Fitting a nanobody to the surface of Cas2

A protein surface that mixes charged and greasy side chains poses an awkward chemical problem: a binder has to cover the nonpolar parts without stripping water from charges that it cannot pair. The site here, on the CRISPR-associated endoribonuclease Cas2 from Pseudomonadota, was such a surface. All structures and outcomes below were computed, and none was measured in an experiment.

The target sequence was: MWMLVTFDLPVETRKQRHDATKFRQGLLDLGFEMSQFSNYMRFCNGKEQFESYVQKIAAILPEQGHVYVFQFTDRQYENIVRFSDQSRQRRQKNPNQLALF

The starting nanobody was: QVQLVESGGGLVQAGGSLRLSCAASGFTSSIYIMAWFRRAPGKEREFVAAIFVRDGGAFYTDSVKGRFTISRDHAKNTVSLQMNSLRPEDTAVYYCATLLRGSGKSYWGQGTRVTVSA

Folding the sequences together gives this model.
């Protein structure tokens, strides 16, 4: 299963930028991949690991802003529709499937 | 107005090195994050490296750690990506991207092509 962390954080003040930077760097240190500037994704082996990472995210939350955590099945992840410059992009393969082959 | 111009792409043999540069101009507010993304043929765009301009922290995707180095020239408002020990799987169009302070708005360059031959 996949975890997506998406957020809208204020970056107008120095304190807000400091807090947002610590959160973003914290996600990268936790092994998330930045797919967009405010969209970070990580593969989870199961529900237990997903819930463990929810607690780790909660521990690094910035003081201000909105943070959402989404859960996807492997099939939902493979079926994500992507557009770039108005053109539809290819589907990504599940890394566990690639690791088996 | 706002422009990101990548340069330094080209053809190189495996094991070789390239240095990409991204010049940022026309910005009315300070840049918060500068980043490199890449798109290999038939694949979607992926993160490569980012630098947090004020704090200087640099981050890399796992496949490039130890081989690529992101750096910033404070005087010229440019970011560079030094790519060493290049592999055929590093073949992609490399995009410079920025995230602005205040607005949180992002901008993307046109890309520069890197081809790594066996």
């Amino acid at each position: 299963m996949w975890m997506l962390v998406t957020f809208d954080l204020p970056v107008e003040t120095r304190k807000q930028r400091h807090d947002a930077t610590k959160f973003r760097q914290g996600l990268l240190d936790l092994g998330f991949e930045m797919s967009q500037f405010s969209n970070y994704m990580r593969f989870c082996n199961g529900k237990e690991q997903f819930e463990s990472y929810v607690q780790k995210i909660a521990a690094i939350l910035p003081e201000q802003g909105h943070v959402y955590v989404f859960q996807f099945t492997d099939r939902q992840y493979e079926n994500i529709v992507r557009f770039s410059d108005q053109s539809r992009q290819r589907r990504q393969k599940n890394p566990n499937q690639l690791a088996l082959f | 107005q706002v422009q990101l111009v990548e340069s330094g792409g080209g053809l190189v043999q495996a094991g070789g090195s390239l240095r990409l540069s991204c010049a940022a101009s026309g910005f009315t507010s300070s840049i918060y994050i500068m980043a490199w993304f890449r798109r290999a043929p038939g694949k979607e765009r992926e993160f490569v490296a980012a630098i947090f301009v004020r704090d200087g922290g640099a981050f890399y995707t796992d496949s490039v750690k130890g081989r690529f180095t992101i750096s910033r020239d404070h005087a010229k408002n440019t970011v560079s990506l030094q790519m060493n020990s290049l592999r055929p799987e590093d073949t992609a169009v490399y995009y410079c991207a920025t995230l602005l302070r205040g607005s949180g708005k992002s901008y993307w360059g046109q890309g520069t092509r890197v081809t790594v031959s066996a």

Residues are numbered sequentially along each chain, not by an antibody scheme. Each round mutated the baseline, meaning the best design up to that point.

Round 1 made Ile33Leu in the binder's CDR1, where isoleucine rested against target Arg24 and Phe37. The variant was expected to be a weaker binder and was dropped. It could not be placed reliably on the target, so contacts offered no explanation for the cost of moving a methyl branch.

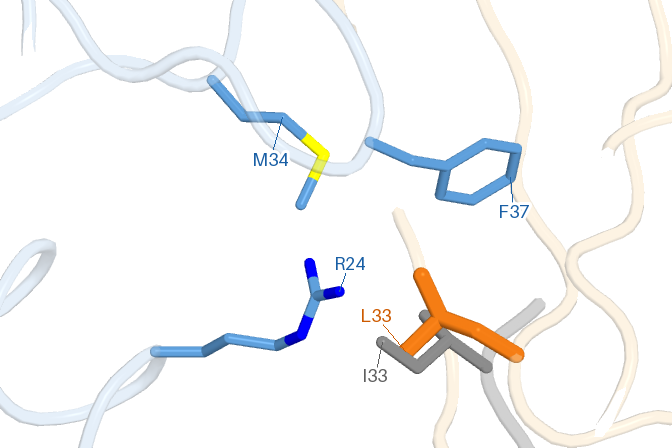
Ile33Leu near target Arg24, Met34 and Phe37, with the old side chain gray, the new one orange and target residues blue. These views use one predicted model apiece and draw its polar contacts as dashes; the text follows the consensus of the predictions, so the two can differ.

Round 2 combined Phe52Asp in CDR2 with Leu99Gln and Lys105Pro in CDR3. Phe52 had lain against target Thr21, Arg24 and Gln25, and Leu99 against target Phe37, while Lys105 had no lasting partner. This design was expected to be a stronger binder, and all three mutations entered the baseline.

The nanobody shifted on the site. Its Asp52 met target Arg17, its Gln99 hydrogen-bonded to target Arg24 and Ser38 while still touching Phe37, and its Pro105 remained without a steady contact. Target Arg17 also gained packing from binder Tyr32 and Arg54 and a salt bridge from Asp55, and was no longer next to binder Arg101. Better polar pairing probably helped, but no single mutation could take the credit.

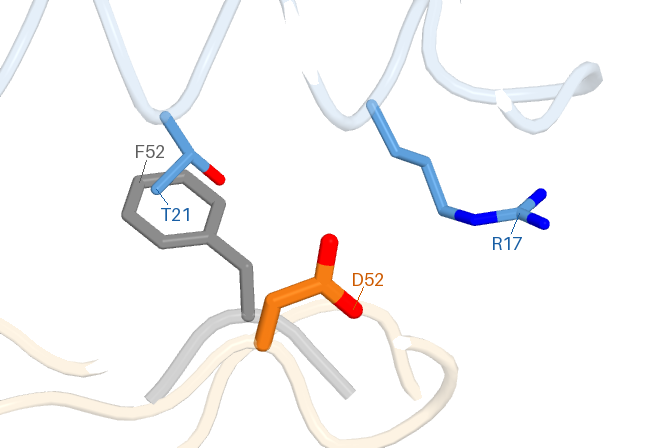
Phe52Asp near target Arg17 and Thr21, with the old binder laid onto the new pose.

Round 3 tried Ile33Asp, replacing the CDR1 side chain that touched target Arg24 and Phe37. The result was expected to be a far weaker binder, so isoleucine stayed. No dependable complex emerged. Although an arginine was nearby, burying a carboxylate against a phenyl ring plausibly cost more than any charge pairing could repay.

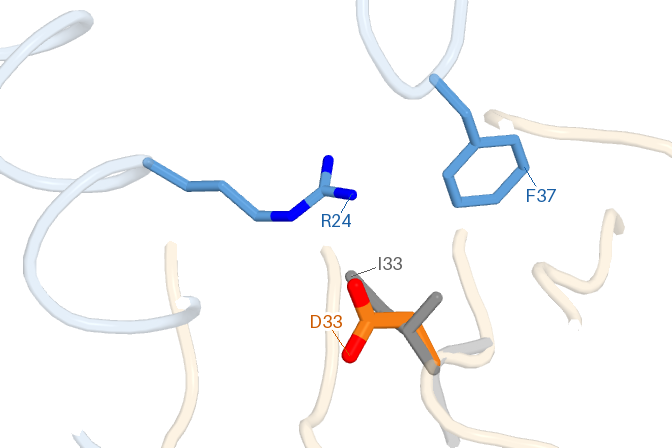
Ile33Asp with target Arg24 and Phe37, overlaid on the earlier pose.

Round 4 joined Ile33Glu to Gly102Pro and Ser103Arg in CDR3. Ile33 contacted target Arg24 and Phe37, the Gly102 backbone hydrogen-bonded to target Leu9 and Ser38, and Ser103 hydrogen-bonded to target Asp8. A much weaker binder was expected, and the set was discarded. The binding geometry was uncertain. Charge at position 33, proline's lack of a backbone NH or the loss of the serine hydroxyl could each have contributed.

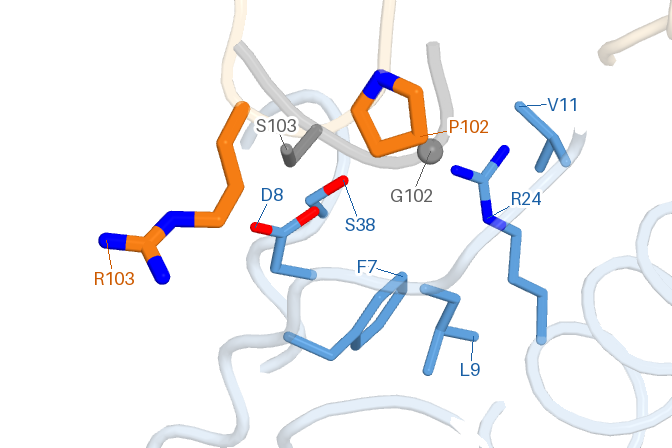
Gly102Pro and Ser103Arg near target Asp8, Leu9 and Ser38.

Round 5 made Phe59His in CDR2, where the phenyl ring lay along a target helix at Thr21, Arg24, Gln25 and Leu28. This was expected to be a weaker binder and was not kept. Histidine held on to target Arg24, Gln25 and Leu28 but not Thr21, which also lost its hydrogen bond from binder Tyr32. The smaller, more polar ring seemingly covered the helix less well.

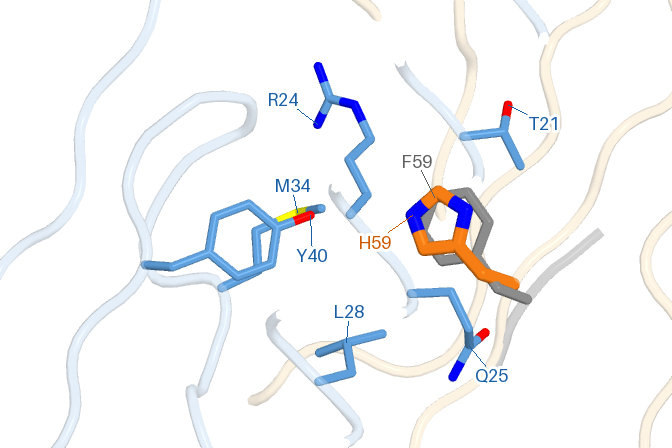
Phe59His with target Thr21, Arg24, Gln25 and Leu28.

Round 6 introduced Asp55Glu, lengthening the CDR2 acid that formed a salt bridge with target Arg17. Predicted binding was about the same, and the baseline kept aspartate. Glutamate bridged to both Arg14 and Arg17 of the target, and binder Asp52 gained a hydrogen bond to target Thr21. The extra contacts brought no clear benefit, perhaps because water competes well for surface charges.

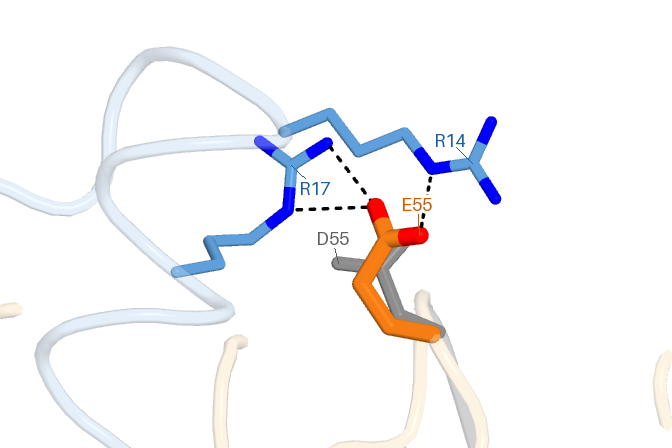
Asp55Glu with target Arg14 and Arg17.

Round 7 tested Gly57Arg at a CDR2 position that only grazed target Thr21. The variant was expected to be a far weaker binder and was set aside. It had no trustworthy placement, but a long cationic side chain may have been hard to accommodate near a helix already rich in arginine.

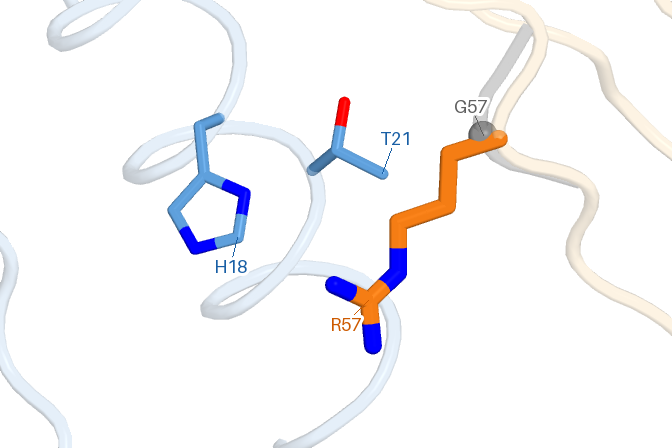
Gly57Arg near target His18 and Thr21, overlaid on the earlier pose.

Round 8 combined Ile33Thr, Arg54Met and Gly102Glu, one in each CDR. Ile33 sat against target Arg24 and Phe37, Arg54 pressed on the like-charged target Arg17, and the Gly102 backbone bonded to target Leu9 and Ser38. Together they were expected to give a much weaker binder, and none was retained. Without a reliable structure the cause stayed open, though lost nonpolar surface at 33 or lost flexibility at 102 could have masked any charge relief at 54.

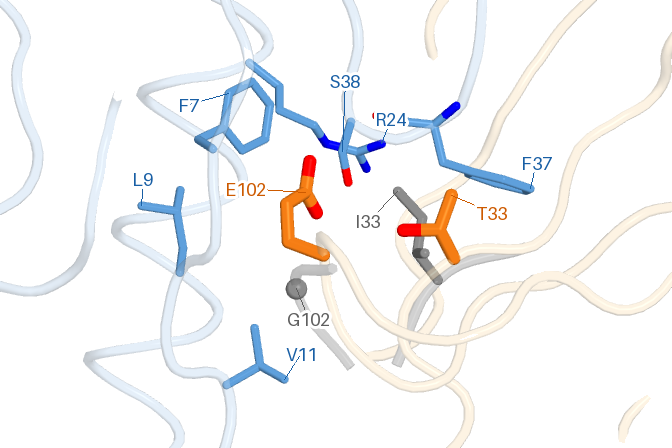
Gly102Glu and Ile33Thr near target Leu9, Arg24, Phe37 and Ser38.

Round 9 made Phe59Arg, replacing the ring that spanned target Thr21, Arg24, Gln25 and Leu28. The expectation was a far weaker binder, leaving the baseline unchanged. No convincing pose was found. Arginine would presumably have brought positive charge close to target Arg24 while serving Leu28 poorly.

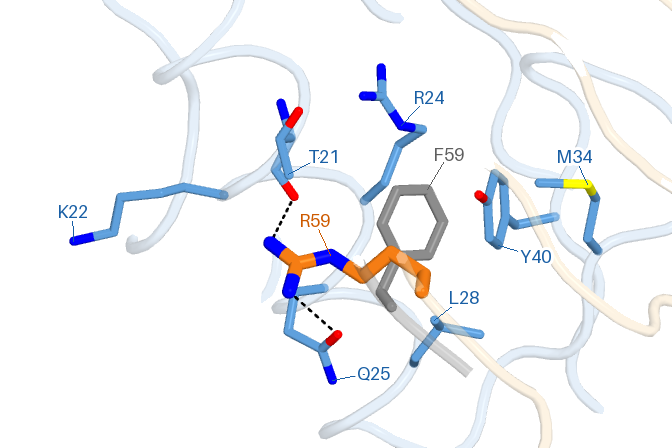
Phe59Arg with target Thr21, Arg24, Gln25 and Leu28.

Round 10 changed the same helix-covering residue with Phe59Ala. This too was expected to be a much weaker binder and was rejected. Its contacts could not be assigned, but since alanine adds neither charge nor bulk, the result suggested that the ring's own packing mattered.

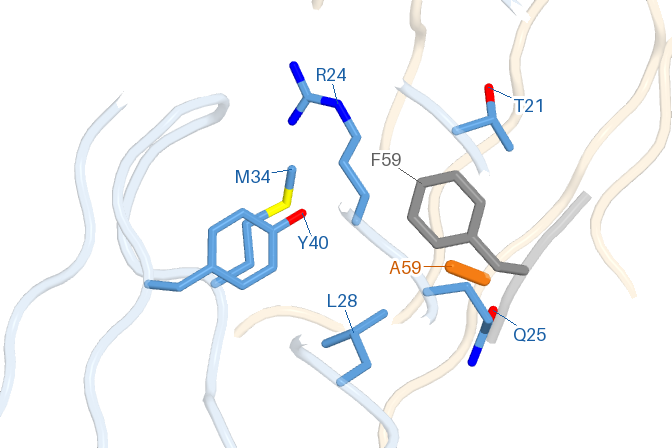
Phe59Ala with target Thr21, Arg24, Gln25 and Leu28.

Round 11 tried Asp52Arg in CDR2, where aspartate touched target Arg17. A far weaker binder was expected, so aspartate remained. The variant found no well-defined position on the target, and repulsion between the new arginine and target Arg17 was a likely reason.

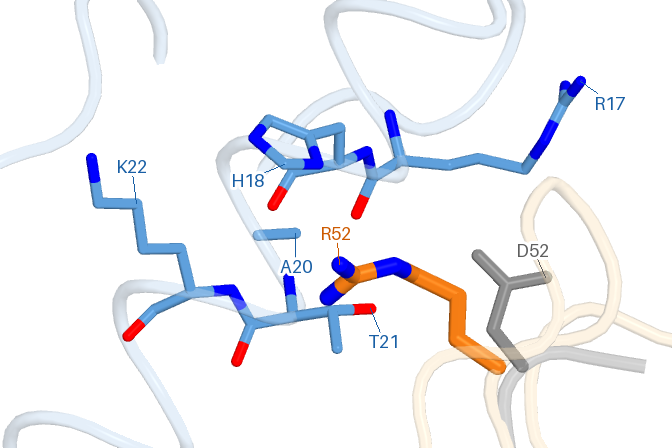
Asp52Arg near target Arg17, His18 and Thr21, overlaid on the earlier pose.

Round 12 brought together Asp52Gln and Gly57Ser in CDR2 and Thr98Phe in CDR3. Asp52 contacted target Arg17, while Gly57 and Thr98 just brushed target Thr21 and Phe37, respectively. The combination was expected to be a much weaker binder and went no further. Its pose was unresolved. Removing the acid or adding a bulky ring might have been responsible, but the effects could not be separated.

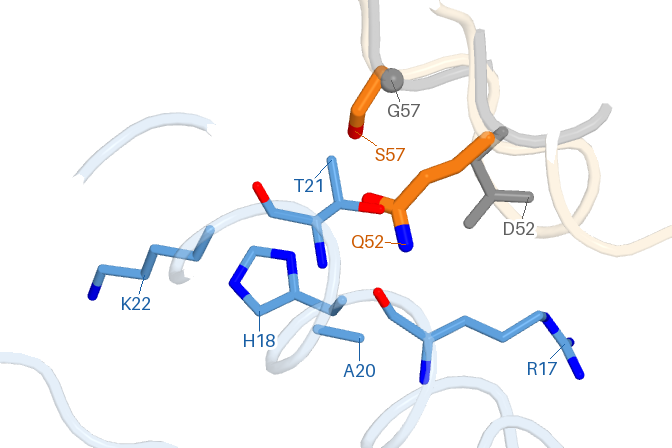
Asp52Gln and Gly57Ser near target Arg17, His18 and Thr21, overlaid on the earlier pose.

Round 13 applied Ile33Leu to the current baseline, in which isoleucine still touched target Arg24 and Phe37. This time the variant was expected to be a stronger binder, and leucine was carried forward. It packed against target Phe37 alone, and a backbone hydrogen bond appeared between binder Tyr60 and target Gln25. Binder Tyr32 lost its packing on target Arg17 and its hydrogen bond to Thr21, and binder Phe59 also left Thr21. The contrast with round 1 suggested that the shifted pose from round 2 had changed which shape fitted here.

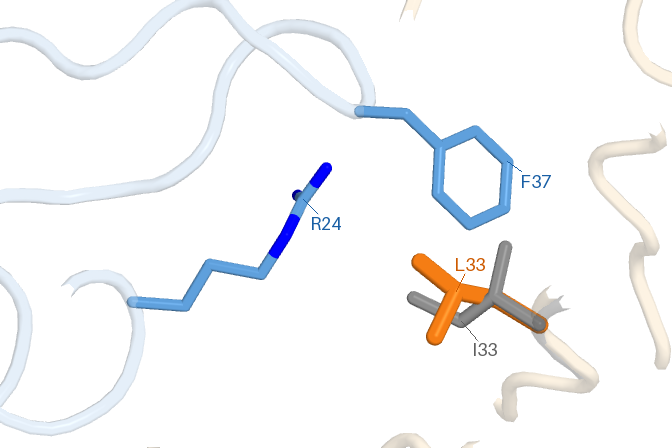
Ile33Leu with target Arg24 and Phe37, with the old binder laid onto the new pose.

Round 14 combined Ala58Val and Phe59His in CDR2 with Gly102Leu in CDR3. Ala58 lightly touched target Thr21 and Gln25, Phe59 covered target Arg24, Gln25, Leu28 and Met34, and Gly102 by then had no persistent contact. The design was expected to be a far weaker binder, and the baseline stood. There was no reliable complex to inspect. Histidine had been unfavorable alone in round 5, and the two enlarged side chains may have added to the cost.

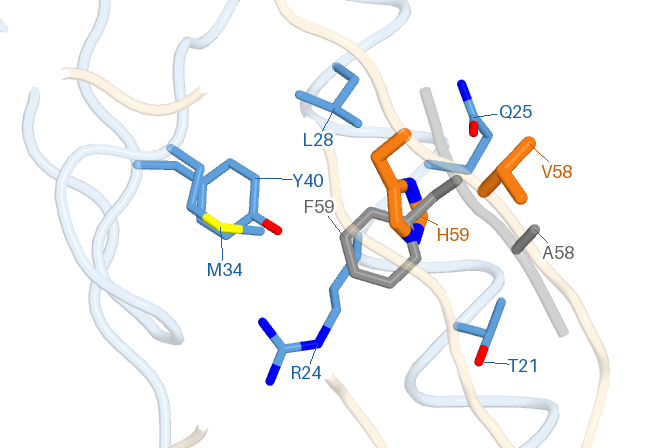
Phe59His and Ala58Val near target Thr21, Arg24, Gln25, Leu28 and Met34.

Round 15 made Gly57Asn at the CDR2 glycine that skimmed target Thr21. It was expected to be neither a stronger nor a weaker binder, so glycine stayed. Asparagine settled against target Thr21. The position evidently had room for a modest neutral side chain, which pointed to arginine's charge or length as the trouble in round 7.

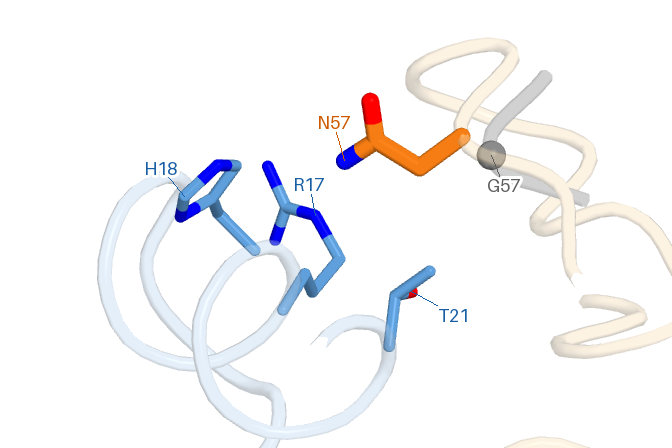
Gly57Asn with target Arg17, His18 and Thr21.

Round 16 tested Arg54Asp in CDR2, where the binder's arginine lay against target Arg17. The variant was expected to be a stronger binder and became the baseline. Aspartate still touched target Arg17, though without a defined salt bridge, while binder Ala97 and Ser106 lost contact with target Phe37. The gain most likely came from replacing a repelling charge with a complementary one.

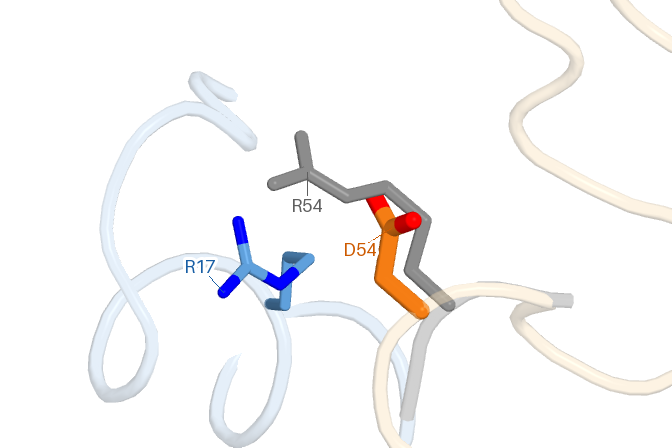
Arg54Asp with target Arg17.

That design was the best overall, carrying Ile33Leu, Phe52Asp, Arg54Asp, Leu99Gln and Lys105Pro. It was expected to be a far stronger binder than the starting nanobody, and its interface was predicted with confidence.

Its sequence was: QVQLVESGGGLVQAGGSLRLSCAASGFTSSIYLMAWFRRAPGKEREFVAAIDVDDGGAFYTDSVKGRFTISRDHAKNTVSLQMNSLRPEDTAVYYCATQLRGSGPSYWGQGTRVTVSA

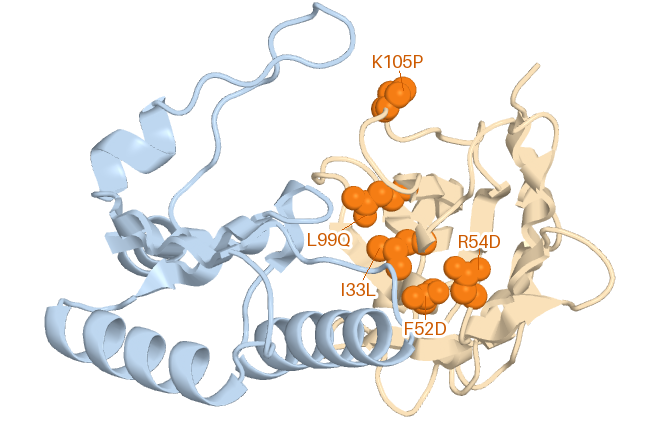
The whole final complex, with the target pale blue, the binder pale orange and the side chains that differ from the start as orange spheres.

For this target, the predictions favored a nonpolar center with complementary charges around it. Target Phe37 was surrounded by binder Leu33, Ala35, Gln99 and the nanobody's own framework Phe37. Binder Phe47 covered target Leu28 and Met34, and binder Phe59 lay along the helix, where phenylalanine outperformed histidine, arginine and alanine. Position 33 did best with a branched hydrocarbon, the choice of leucine or isoleucine depending on the rest of the binder.

At the rim, the predictions favored acids in CDR2 near target Arg17: aspartate at 52 and 54, and either acid at 55. Framework residues also paired with the target, Glu44 with its Arg82 and Arg90 and Lys65 with its Asp29, although neither was varied. Binder Arg101 bridged to target Glu12 but ended up near Arg17 again. The things to avoid, by these predictions, were arginine at binder positions 52, 54, 57 and 59, an acid at 33, and loss of the phenyl ring at 59.